The binder, an antibody Fv, covers a surface of a tail assembly chaperone formed largely by helices and a connecting loop, where aromatic and aliphatic side chains lie among charged ones. All structures and outcomes described here are computed predictions, and none has been measured.

Target sequence: MSTQIEVTMRDGTTHTVEVINPDRVRWDRTAHRHKWPKFSEVPFWGMTFWAYAAMTRLGLYSDTWEQFSDVDCIDVYGEADDEATELDPTRPTAPLEP

Starting design: VH: QVQLVQSGAEVKKPGSSVKVSCKASGGSSIIDFISWVRQAPGQGLEWMGWISIKEKYTNYAQKFQGRVIITADESSNTAYMELNSLKSEDTAVYYCAKLPQEENEDGFPIVLWNMDIWGQGTMVTVSS VL: DIVLTQTPLSLPVSLGDQASISCRSSQSLLYSNGNNRLHWYLQKPGQSPKLLIYKVSNRDSGVPDRFSGSGSGTDFTLKISRVEAEDLGVYFCSQGLSPDSITFGAGTKLELK

Co-folded model of the target and the binder:
């Protein structure tokens, strides 16, 4: 499974970055400390956090999580996003049978 | 004490390539981010690009896209800058420099995109 | 690219003088967290550049307190309260607002009258 994500910034720039295990662990620690929901319950929040962790690790971003998530990052897409999107019940119709 | 030690001066012909090395030594931690900057004789400073040695991720200045290749060998703590298709206007001192990191309020290591420790410089002369 | 314009390009002084160097940016260097991403370097004759001040006003380790920086947005100033012989050389401002474009001013040569 690919862990690459594509990050689109408010200034129009885009970055393709790889999410690695330290980024995933940083989500776990941060979410536990702040009593955030599980990643599976807040997949856009979780994906955006992975983007932030990867972007800062790669030297591509140097502001706070709040600034990134609220303002600077306007989109995150990846193969993990595809799996999270499949679980989203608000997704427009594909004829899925129970 | 962190030190950046560069390879020696080089004389090249137009159309050739040059590869300059920058070895990080000293200090208690692995240097991760190395930038390359050049200075033509009597001129100012011109940023060329930087690399994360650990991640082997590079970011190039637009002017040098397609002509510069920045690489790294994490095992030797060494970054390299290769400049292709040399011209006389590429005659300059080439510096490597460390990009510092600090921890932000969320505990993330962030890069400031400035340069706190510089190598001694490598003179590259391009003449026929 | 963000253009940095330094004035003056040459600054003749006597030892003990106060010196002031200006750096103007073609666009704001204010980052979202309130920090301006403007830095100052000194290159002494025959030497590599050396970081003096980062994020406008923070002195790097070992830099004497006679160096101070100020400014915000597009206008920045480096001041030396009392110039010493070791302060002579070329001063560069630099910006690092984004990871893919780092630019420098043309330099200000601080030299004896």

Numbering is sequential along each chain. The starting design is the first lead.

## Design 1: heavy-chain 108

Heavy-chain p.Phe108Asp replaces a CDR-H3 ring that rests against target Arg26, Phe49, Tyr52 and Ala53. If it is engineered into this binder, the target is predicted to find it a far looser partner. No reliable binding arrangement emerges, probably because a carboxylate is costly to bury in this largely nonpolar patch.

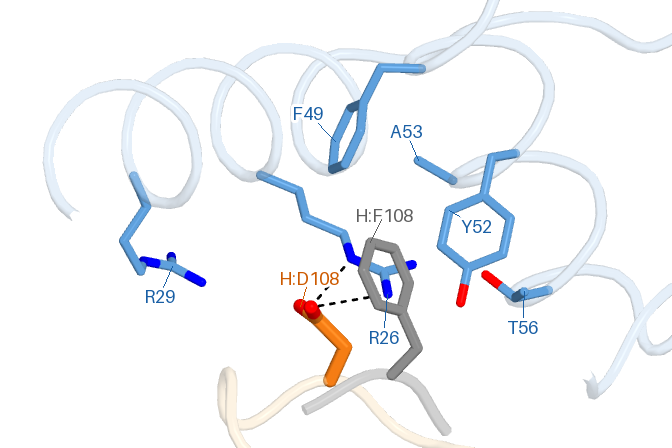
Heavy-chain p.Phe108Asp, with the old side chain gray, the new one orange and target residues, including Arg26, Phe49 and Tyr52, blue. Only one of the repeated predictions is pictured each time, with dashes for its possible hydrogen bonds; the text follows the consensus of the predictions, so the two can differ.

## Design 2: heavy-chain 55 and 110, light-chain 31

This design combines heavy-chain p.Glu55Lys + p.Ile110Phe with light-chain p.Tyr31Lys. Glu55 forms a salt bridge with target Arg57, Ile110 touches target Thr56 and Ser62, and Tyr31 lies against target Ser62 and Asp63. Introducing all three is expected to lower binding sharply. The complex cannot be modelled with confidence. Repulsion between the new Lys55 and target Arg57 is plausible, but the replacements cannot be judged separately.

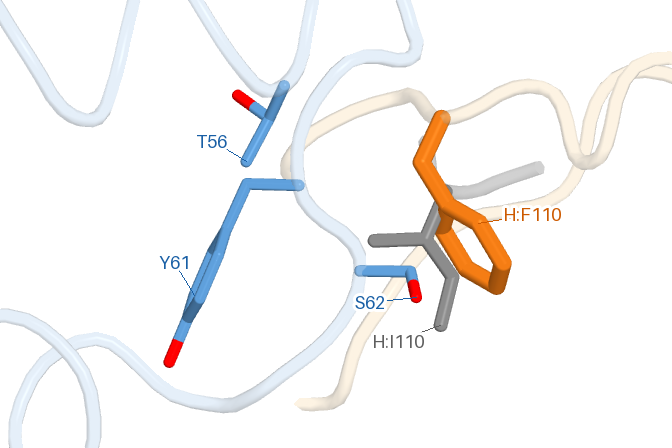
Heavy-chain p.Ile110Phe beside target Thr56, Tyr61 and Ser62.

## Design 3: light-chain 31 and 32

Light-chain p.Tyr31Lys + p.Ser32Thr alters the CDR-L1 ring over target Ser62 and Asp63, and a serine that hydrogen-bonds to Asp63 and touches Gln67. Should both be made, predicted recognition deteriorates. Lys31 gains a salt bridge to target Asp63 but leaves Ser62, while Thr32 keeps only the Gln67 contact. Heavy-chain Trp113 also loses much of its hold on the target loop. An exposed ion pair apparently cannot repay these losses.

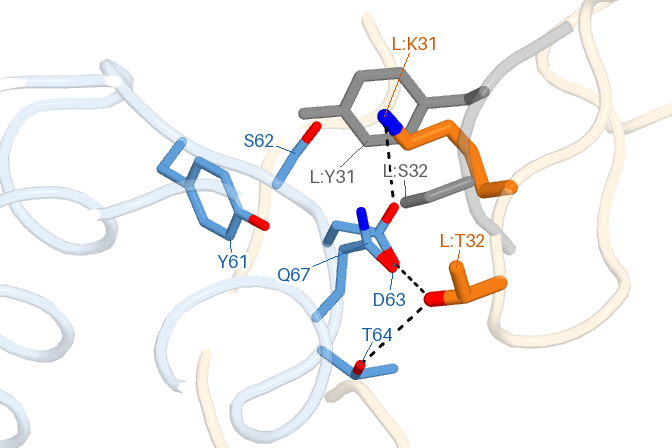
Light-chain p.Tyr31Lys + p.Ser32Thr near target Ser62, Asp63 and Gln67.

## Design 4: light-chain 31

Light-chain p.Tyr31Phe removes the hydroxyl from the ring covering target Ser62 and Asp63. Taken alone, this variant is predicted to bind about as tightly as the current lead, which stays in place. Phenylalanine keeps both contacts, suggesting that the ring does the work.

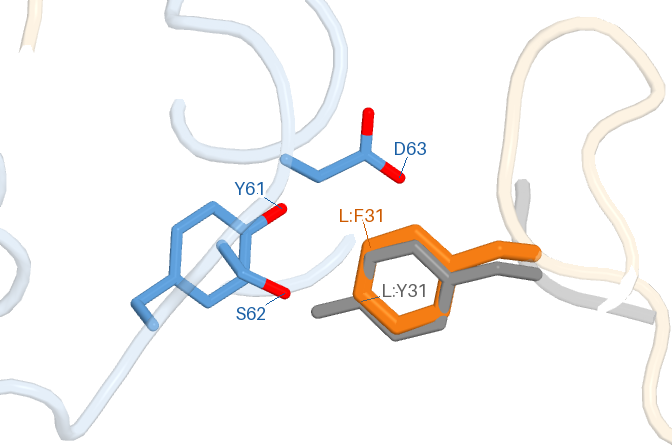
Light-chain p.Tyr31Phe beside target Tyr61, Ser62 and Asp63.

## Design 5: heavy-chain 107

Heavy-chain p.Gly107Trp changes a residue whose backbone hydrogen-bonds to target Arg26. With it engineered in, the target is expected to find the binder a looser partner. The model settles on no dependable placement. Glycine may permit a backbone shape or close approach that tryptophan cannot.

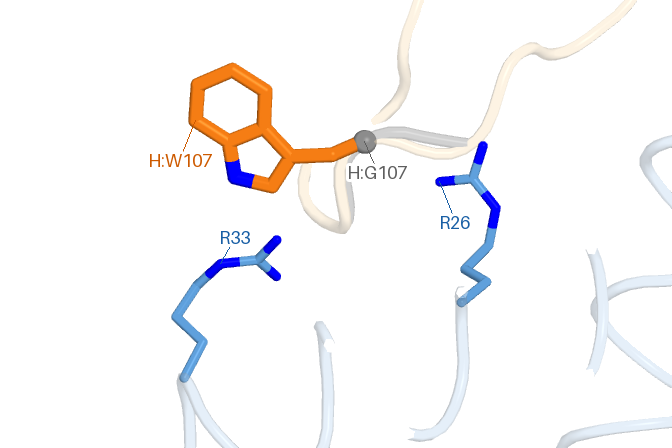
Heavy-chain p.Gly107Trp near target Arg26 and Arg33.

## Design 6: heavy-chain 108

Heavy-chain p.Phe108Arg exchanges the ring contacting target Arg26, Phe49, Tyr52 and Ala53 for a long cation. Introducing it is predicted to lower binding greatly, and the docking becomes uncertain. Since both charges fare badly here, the patch probably needs a nonpolar occupant.

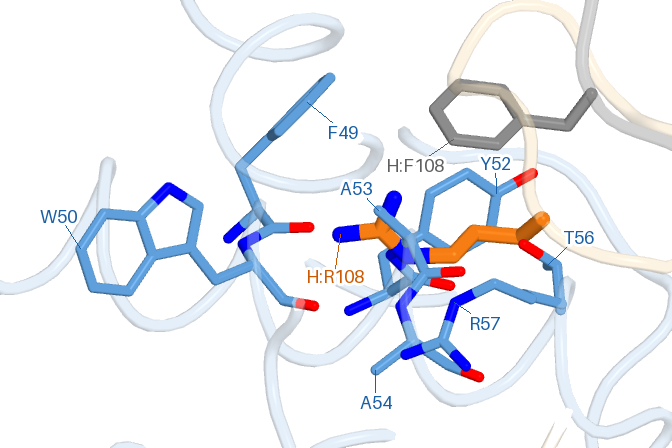
Heavy-chain p.Phe108Arg laid onto the earlier design's pose, near target Phe49, Tyr52 and Arg57.

## Design 7: heavy-chain 113

Heavy-chain p.Trp113Gln replaces an indole that spans target Gly59 through Ser62 and hydrogen-bonds to the Gly59 backbone. Should it be made, modelled recognition deteriorates. Glutamine only grazes Gly59. Heavy-chain Asn104 and light-chain Asn33 lose their bonds to target Asp63, and heavy-chain Glu105 leaves Thr64. Aromatic bulk here may support the neighbouring binder loops.

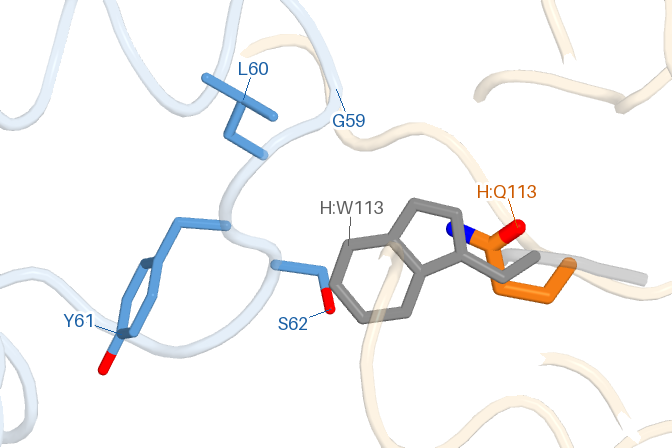
Heavy-chain p.Trp113Gln beside target Gly59, Leu60, Tyr61 and Ser62.

## Design 8: heavy-chain 33 and 111, light-chain 32

Heavy-chain p.Phe33Gln + p.Val111Lys accompanies light-chain p.Ser32Thr. Phe33 touches target Leu58 and Gly59, Val111 also meets Gly59, and Ser32 bonds to target Asp63. This variant may well bind far less tightly than the current lead, according to the prediction. No trustworthy complex results. Making two nonpolar contacts polar is a likely cause, though no replacement is isolated.

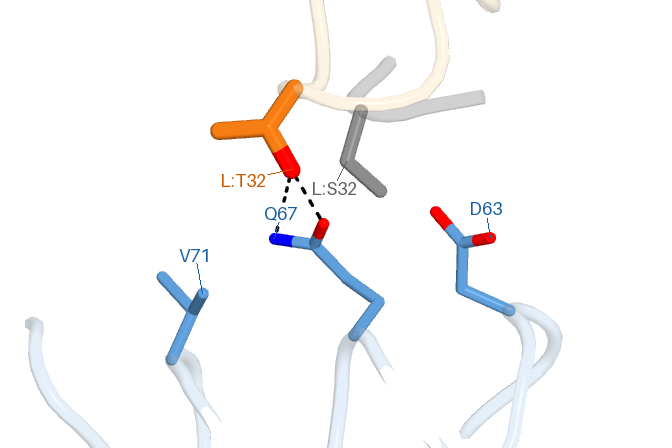
Light-chain p.Ser32Thr near target Asp63, Gln67 and Val71.

## Design 9: heavy-chain 55 and 110

In heavy-chain p.Glu55Tyr + p.Ile110Val, the CDR-H2 glutamate pairs with target Arg57 and touches Leu58, while the isoleucine meets target Thr56 and Ser62. If both are engineered in, the target is predicted to find the binder a tighter partner, and this design becomes the current lead. Tyr55 gives up the salt bridge but keeps both neighbours and reaches target Ile20. Val110 preserves the isoleucine's contacts. Wider nonpolar coverage may explain the gain, which belongs to the pair.

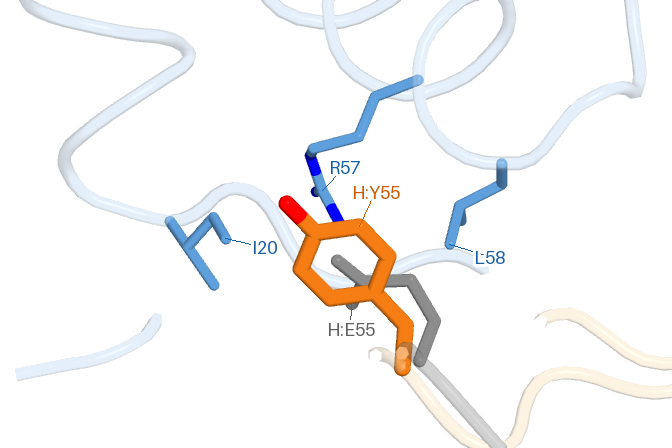
Heavy-chain p.Glu55Tyr beside target Ile20, Arg57 and Leu58.

## Design 10: heavy-chain 57, 106 and 114

The replacements are heavy-chain p.Tyr57Leu + p.Asp106Phe + p.Asn114Tyr. Tyr57 lies on target Leu58 and Leu60, Asp106 touches target Thr64 and bonds to the Trp65 backbone, and Asn114 has no stable target contact. Introducing them is expected to lower binding substantially. Leu57 keeps both leucines, Phe106 reaches target Thr30, His34, Phe49, Tyr52 and Trp65, and Tyr114 stays off the target. Heavy-chain Asn104 loses its bond to Asp63, and Trp113 its packing on Gly59. These mixed changes do not clearly explain so large a decline.

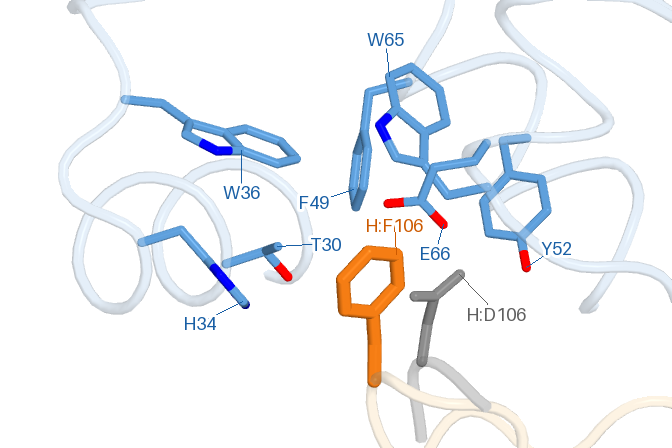
Heavy-chain p.Asp106Phe among target Thr30, His34, Phe49, Tyr52 and Trp65.

## Design 11: heavy-chain 55 and 105

Heavy-chain p.Tyr55Arg + p.Glu105Pro replaces the ring on target Ile20, Arg57 and Leu58, and a glutamate touching target Thr64. Should both be made, predicted recognition deteriorates severely, leaving the binder's position unresolved. A cation at 55 may again be repelled by target Arg57, or proline may distort CDR-H3.

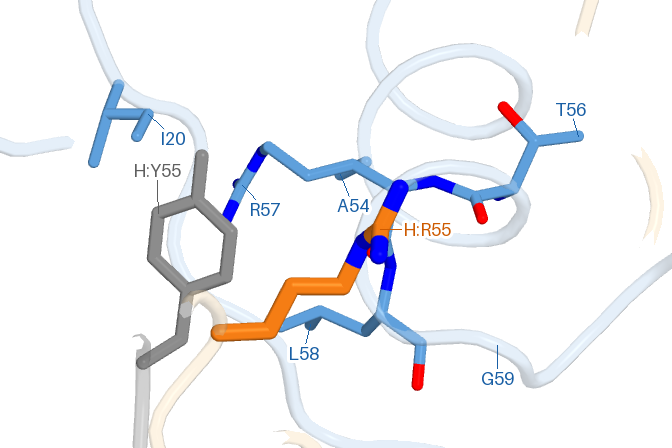
Heavy-chain p.Tyr55Arg laid onto the earlier design's pose, near target Ile20, Arg57 and Leu58.

## Design 12: heavy-chain 33

Heavy-chain p.Phe33Tyr adds a hydroxyl to the CDR-H1 ring on target Leu58 and Gly59. Taken alone, this variant is expected to bind less tightly than the current lead. Tyrosine hydrogen-bonds to the target Arg57 backbone but loses the original packing, which seems to be worth more.

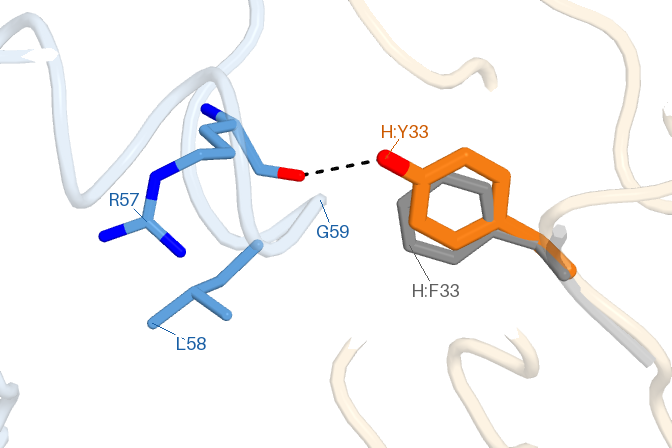
Heavy-chain p.Phe33Tyr beside target Arg57, Leu58 and Gly59.

## Design 13: heavy-chain 55 and 57

Heavy-chain p.Tyr55Glu + p.Tyr57Val removes two rings that together cover target Ile20, Arg57, Leu58 and Leu60. With both replacements engineered in, the target is predicted to find the binder a looser partner. Glu55 restores the Arg57 salt bridge but loses Ile20, and Val57 no longer reaches Leu60. Nonpolar coverage again appears to outweigh charge pairing.

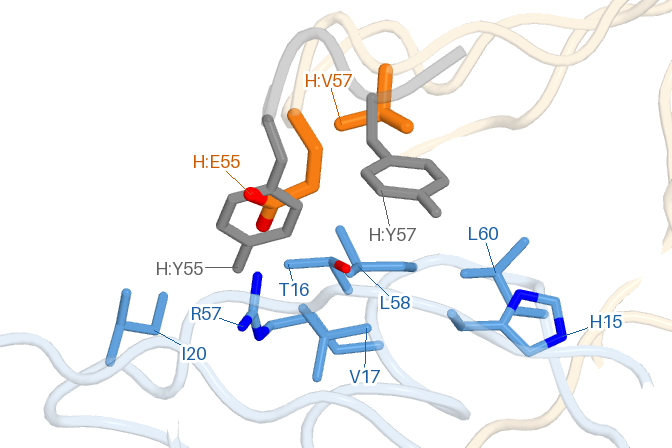
Heavy-chain p.Tyr55Glu + p.Tyr57Val near target Ile20, Arg57, Leu58 and Leu60.

## Design 14: heavy-chain 109 and 110

In heavy-chain p.Pro109Arg + p.Val110Gly, the proline only brushes target Arg26 and Thr56, while the valine sits against Thr56 and Ser62. Introducing the pair is expected to leave binding roughly intact, and the current lead is retained. Both new residues make only glancing contact, but heavy-chain Phe108 now meets target Thr56, perhaps compensating.

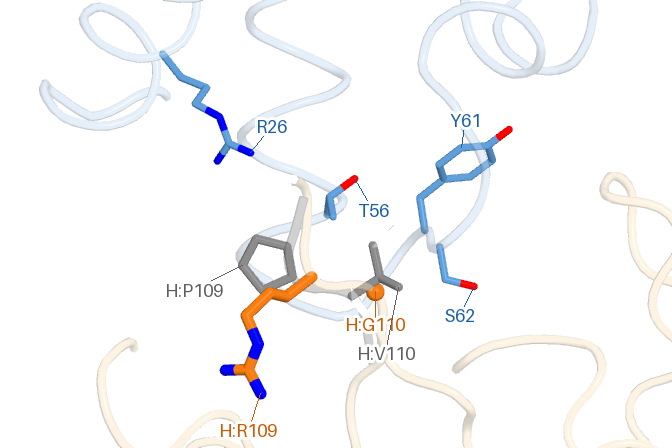
Heavy-chain p.Pro109Arg + p.Val110Gly near target Arg26, Thr56 and Ser62.

## Design 15: heavy-chain 104

Heavy-chain p.Asn104Tyr replaces an amide that hydrogen-bonds to target Tyr52 and the Asp63 backbone. Should it be made, computed recognition deteriorates sharply. No convincing complex forms, possibly because the ring is too large for a site suited to a compact polar group.

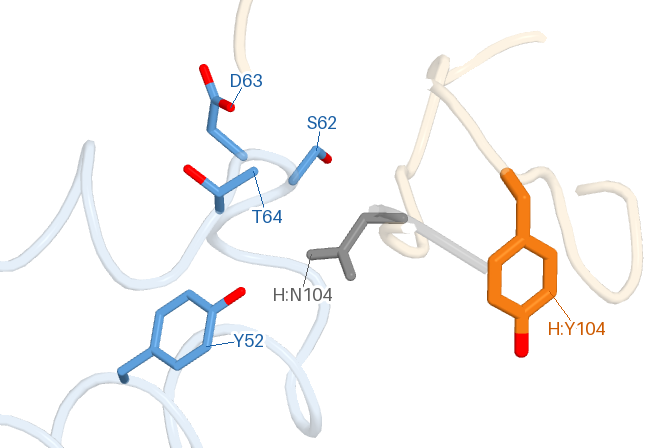
Heavy-chain p.Asn104Tyr laid onto the earlier design's pose, near target Tyr52, Ser62 and Asp63.

## Design 16: heavy-chain 106

Heavy-chain p.Asp106Phe changes only the aspartate that contacts target Thr64 and the Trp65 backbone. Taken alone, this variant is predicted to bind more tightly than the current lead, and succeeds it. The ring nestles among target Thr30, His34, Trp36, Phe49, Tyr52 and Trp65, and heavy-chain Glu105 takes over the backbone bond. Filling this aromatic pocket probably outweighs the loss of the bond from heavy-chain Asn104 to target Asp63. Design 10's decline therefore likely involves its other replacements.

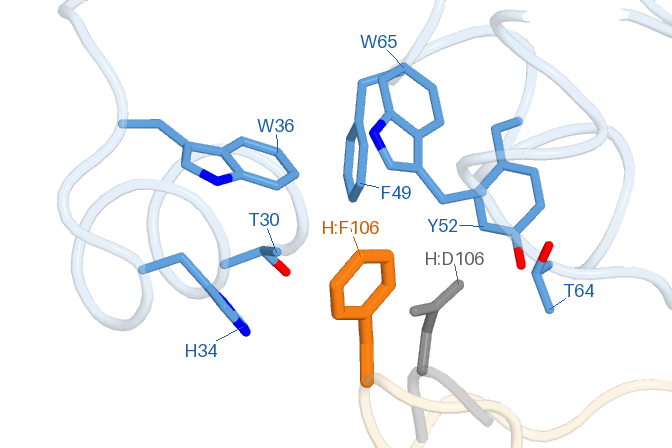
Heavy-chain p.Asp106Phe among target His34, Trp36, Phe49, Tyr52 and Trp65.

## Design 17: heavy-chain 108 and 113, light-chain 97

Heavy-chain p.Phe108Ile + p.Trp113Phe accompanies light-chain p.Leu97Tyr. In the current lead, Phe108 touches target Arg26 and Phe49, Trp113 bonds to the target Gly59 backbone and covers Leu60 through Ser62, and Leu97 has no persistent target contact. If all three are engineered in, the target is expected to find the binder a tighter partner, and all are carried forward.

Ile108 lies along target Tyr52, Ala53, Thr56 and Arg57, Phe113 just skims Gly59 and Ser62, and Tyr97 remains clear of the target. Heavy-chain Gly107 regains its bond to Arg26, although Glu105 loses the Trp65 bond and approaches the like-charged target Glu66. Isoleucine may fit better beside the new Phe106, but no single replacement can be credited.

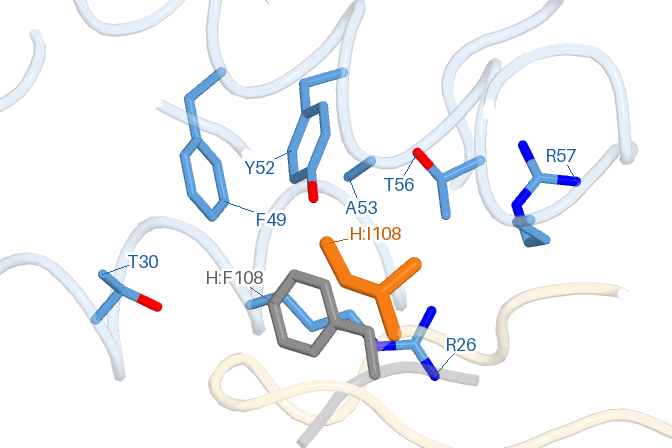
Heavy-chain p.Phe108Ile beside target Tyr52, Ala53, Thr56 and Arg57.

## What the target favors

Design 17 is the best overall, with a confidently modelled interface and predicted binding far better than at the start. It carries heavy-chain p.Glu55Tyr + p.Asp106Phe + p.Phe108Ile + p.Ile110Val + p.Trp113Phe and light-chain p.Leu97Tyr.

Final design: VH: QVQLVQSGAEVKKPGSSVKVSCKASGGSSIIDFISWVRQAPGQGLEWMGWISIKYKYTNYAQKFQGRVIITADESSNTAYMELNSLKSEDTAVYYCAKLPQEENEFGIPVVLFNMDIWGQGTMVTVSS VL: DIVLTQTPLSLPVSLGDQASISCRSSQSLLYSNGNNRLHWYLQKPGQSPKLLIYKVSNRDSGVPDRFSGSGSGTDFTLKISRVEAEDLGVYFCSQGYSPDSITFGAGTKLELK

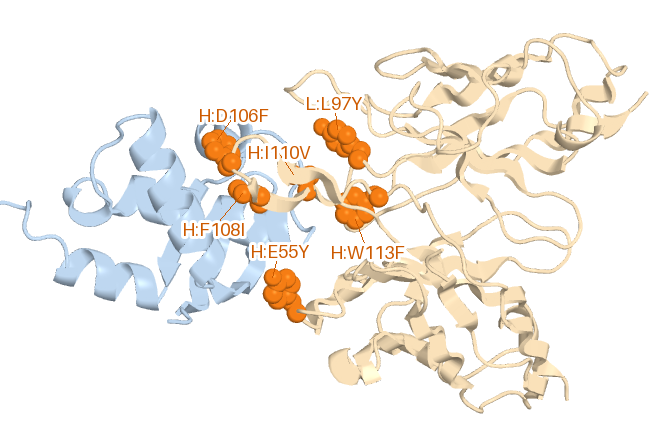
The whole final complex, with the target pale blue, the binder pale orange and side chains that differ from the start as orange spheres.

The predictions favor nonpolar coverage of two target regions. Around target Phe49, Tyr52 and Trp65, they prefer an aromatic ring at heavy-chain 106 and a hydrophobic side chain at 108. Over target Ile20 and Arg57 through Leu60, they favor heavy-chain Phe33, Tyr55 and Tyr57, alongside the untested Trp50.

Small heavy-chain residues supply the polar anchors, with Asn104 bonding to target Tyr52 and Gly107 to Arg26. Near target Ser62 and Asp63, the models favor a ring at light-chain 31, with Ser32 beside it. Heavy-chain 113 appears to suit an aromatic residue, while 109 and 110 tolerate some variation.

The predictions discourage charge at heavy-chain 108, bulk at 104 or 107, added polarity at 33 and, less certainly, a cation at 55. They also caution against trading established packing for a lone hydrogen bond or salt bridge.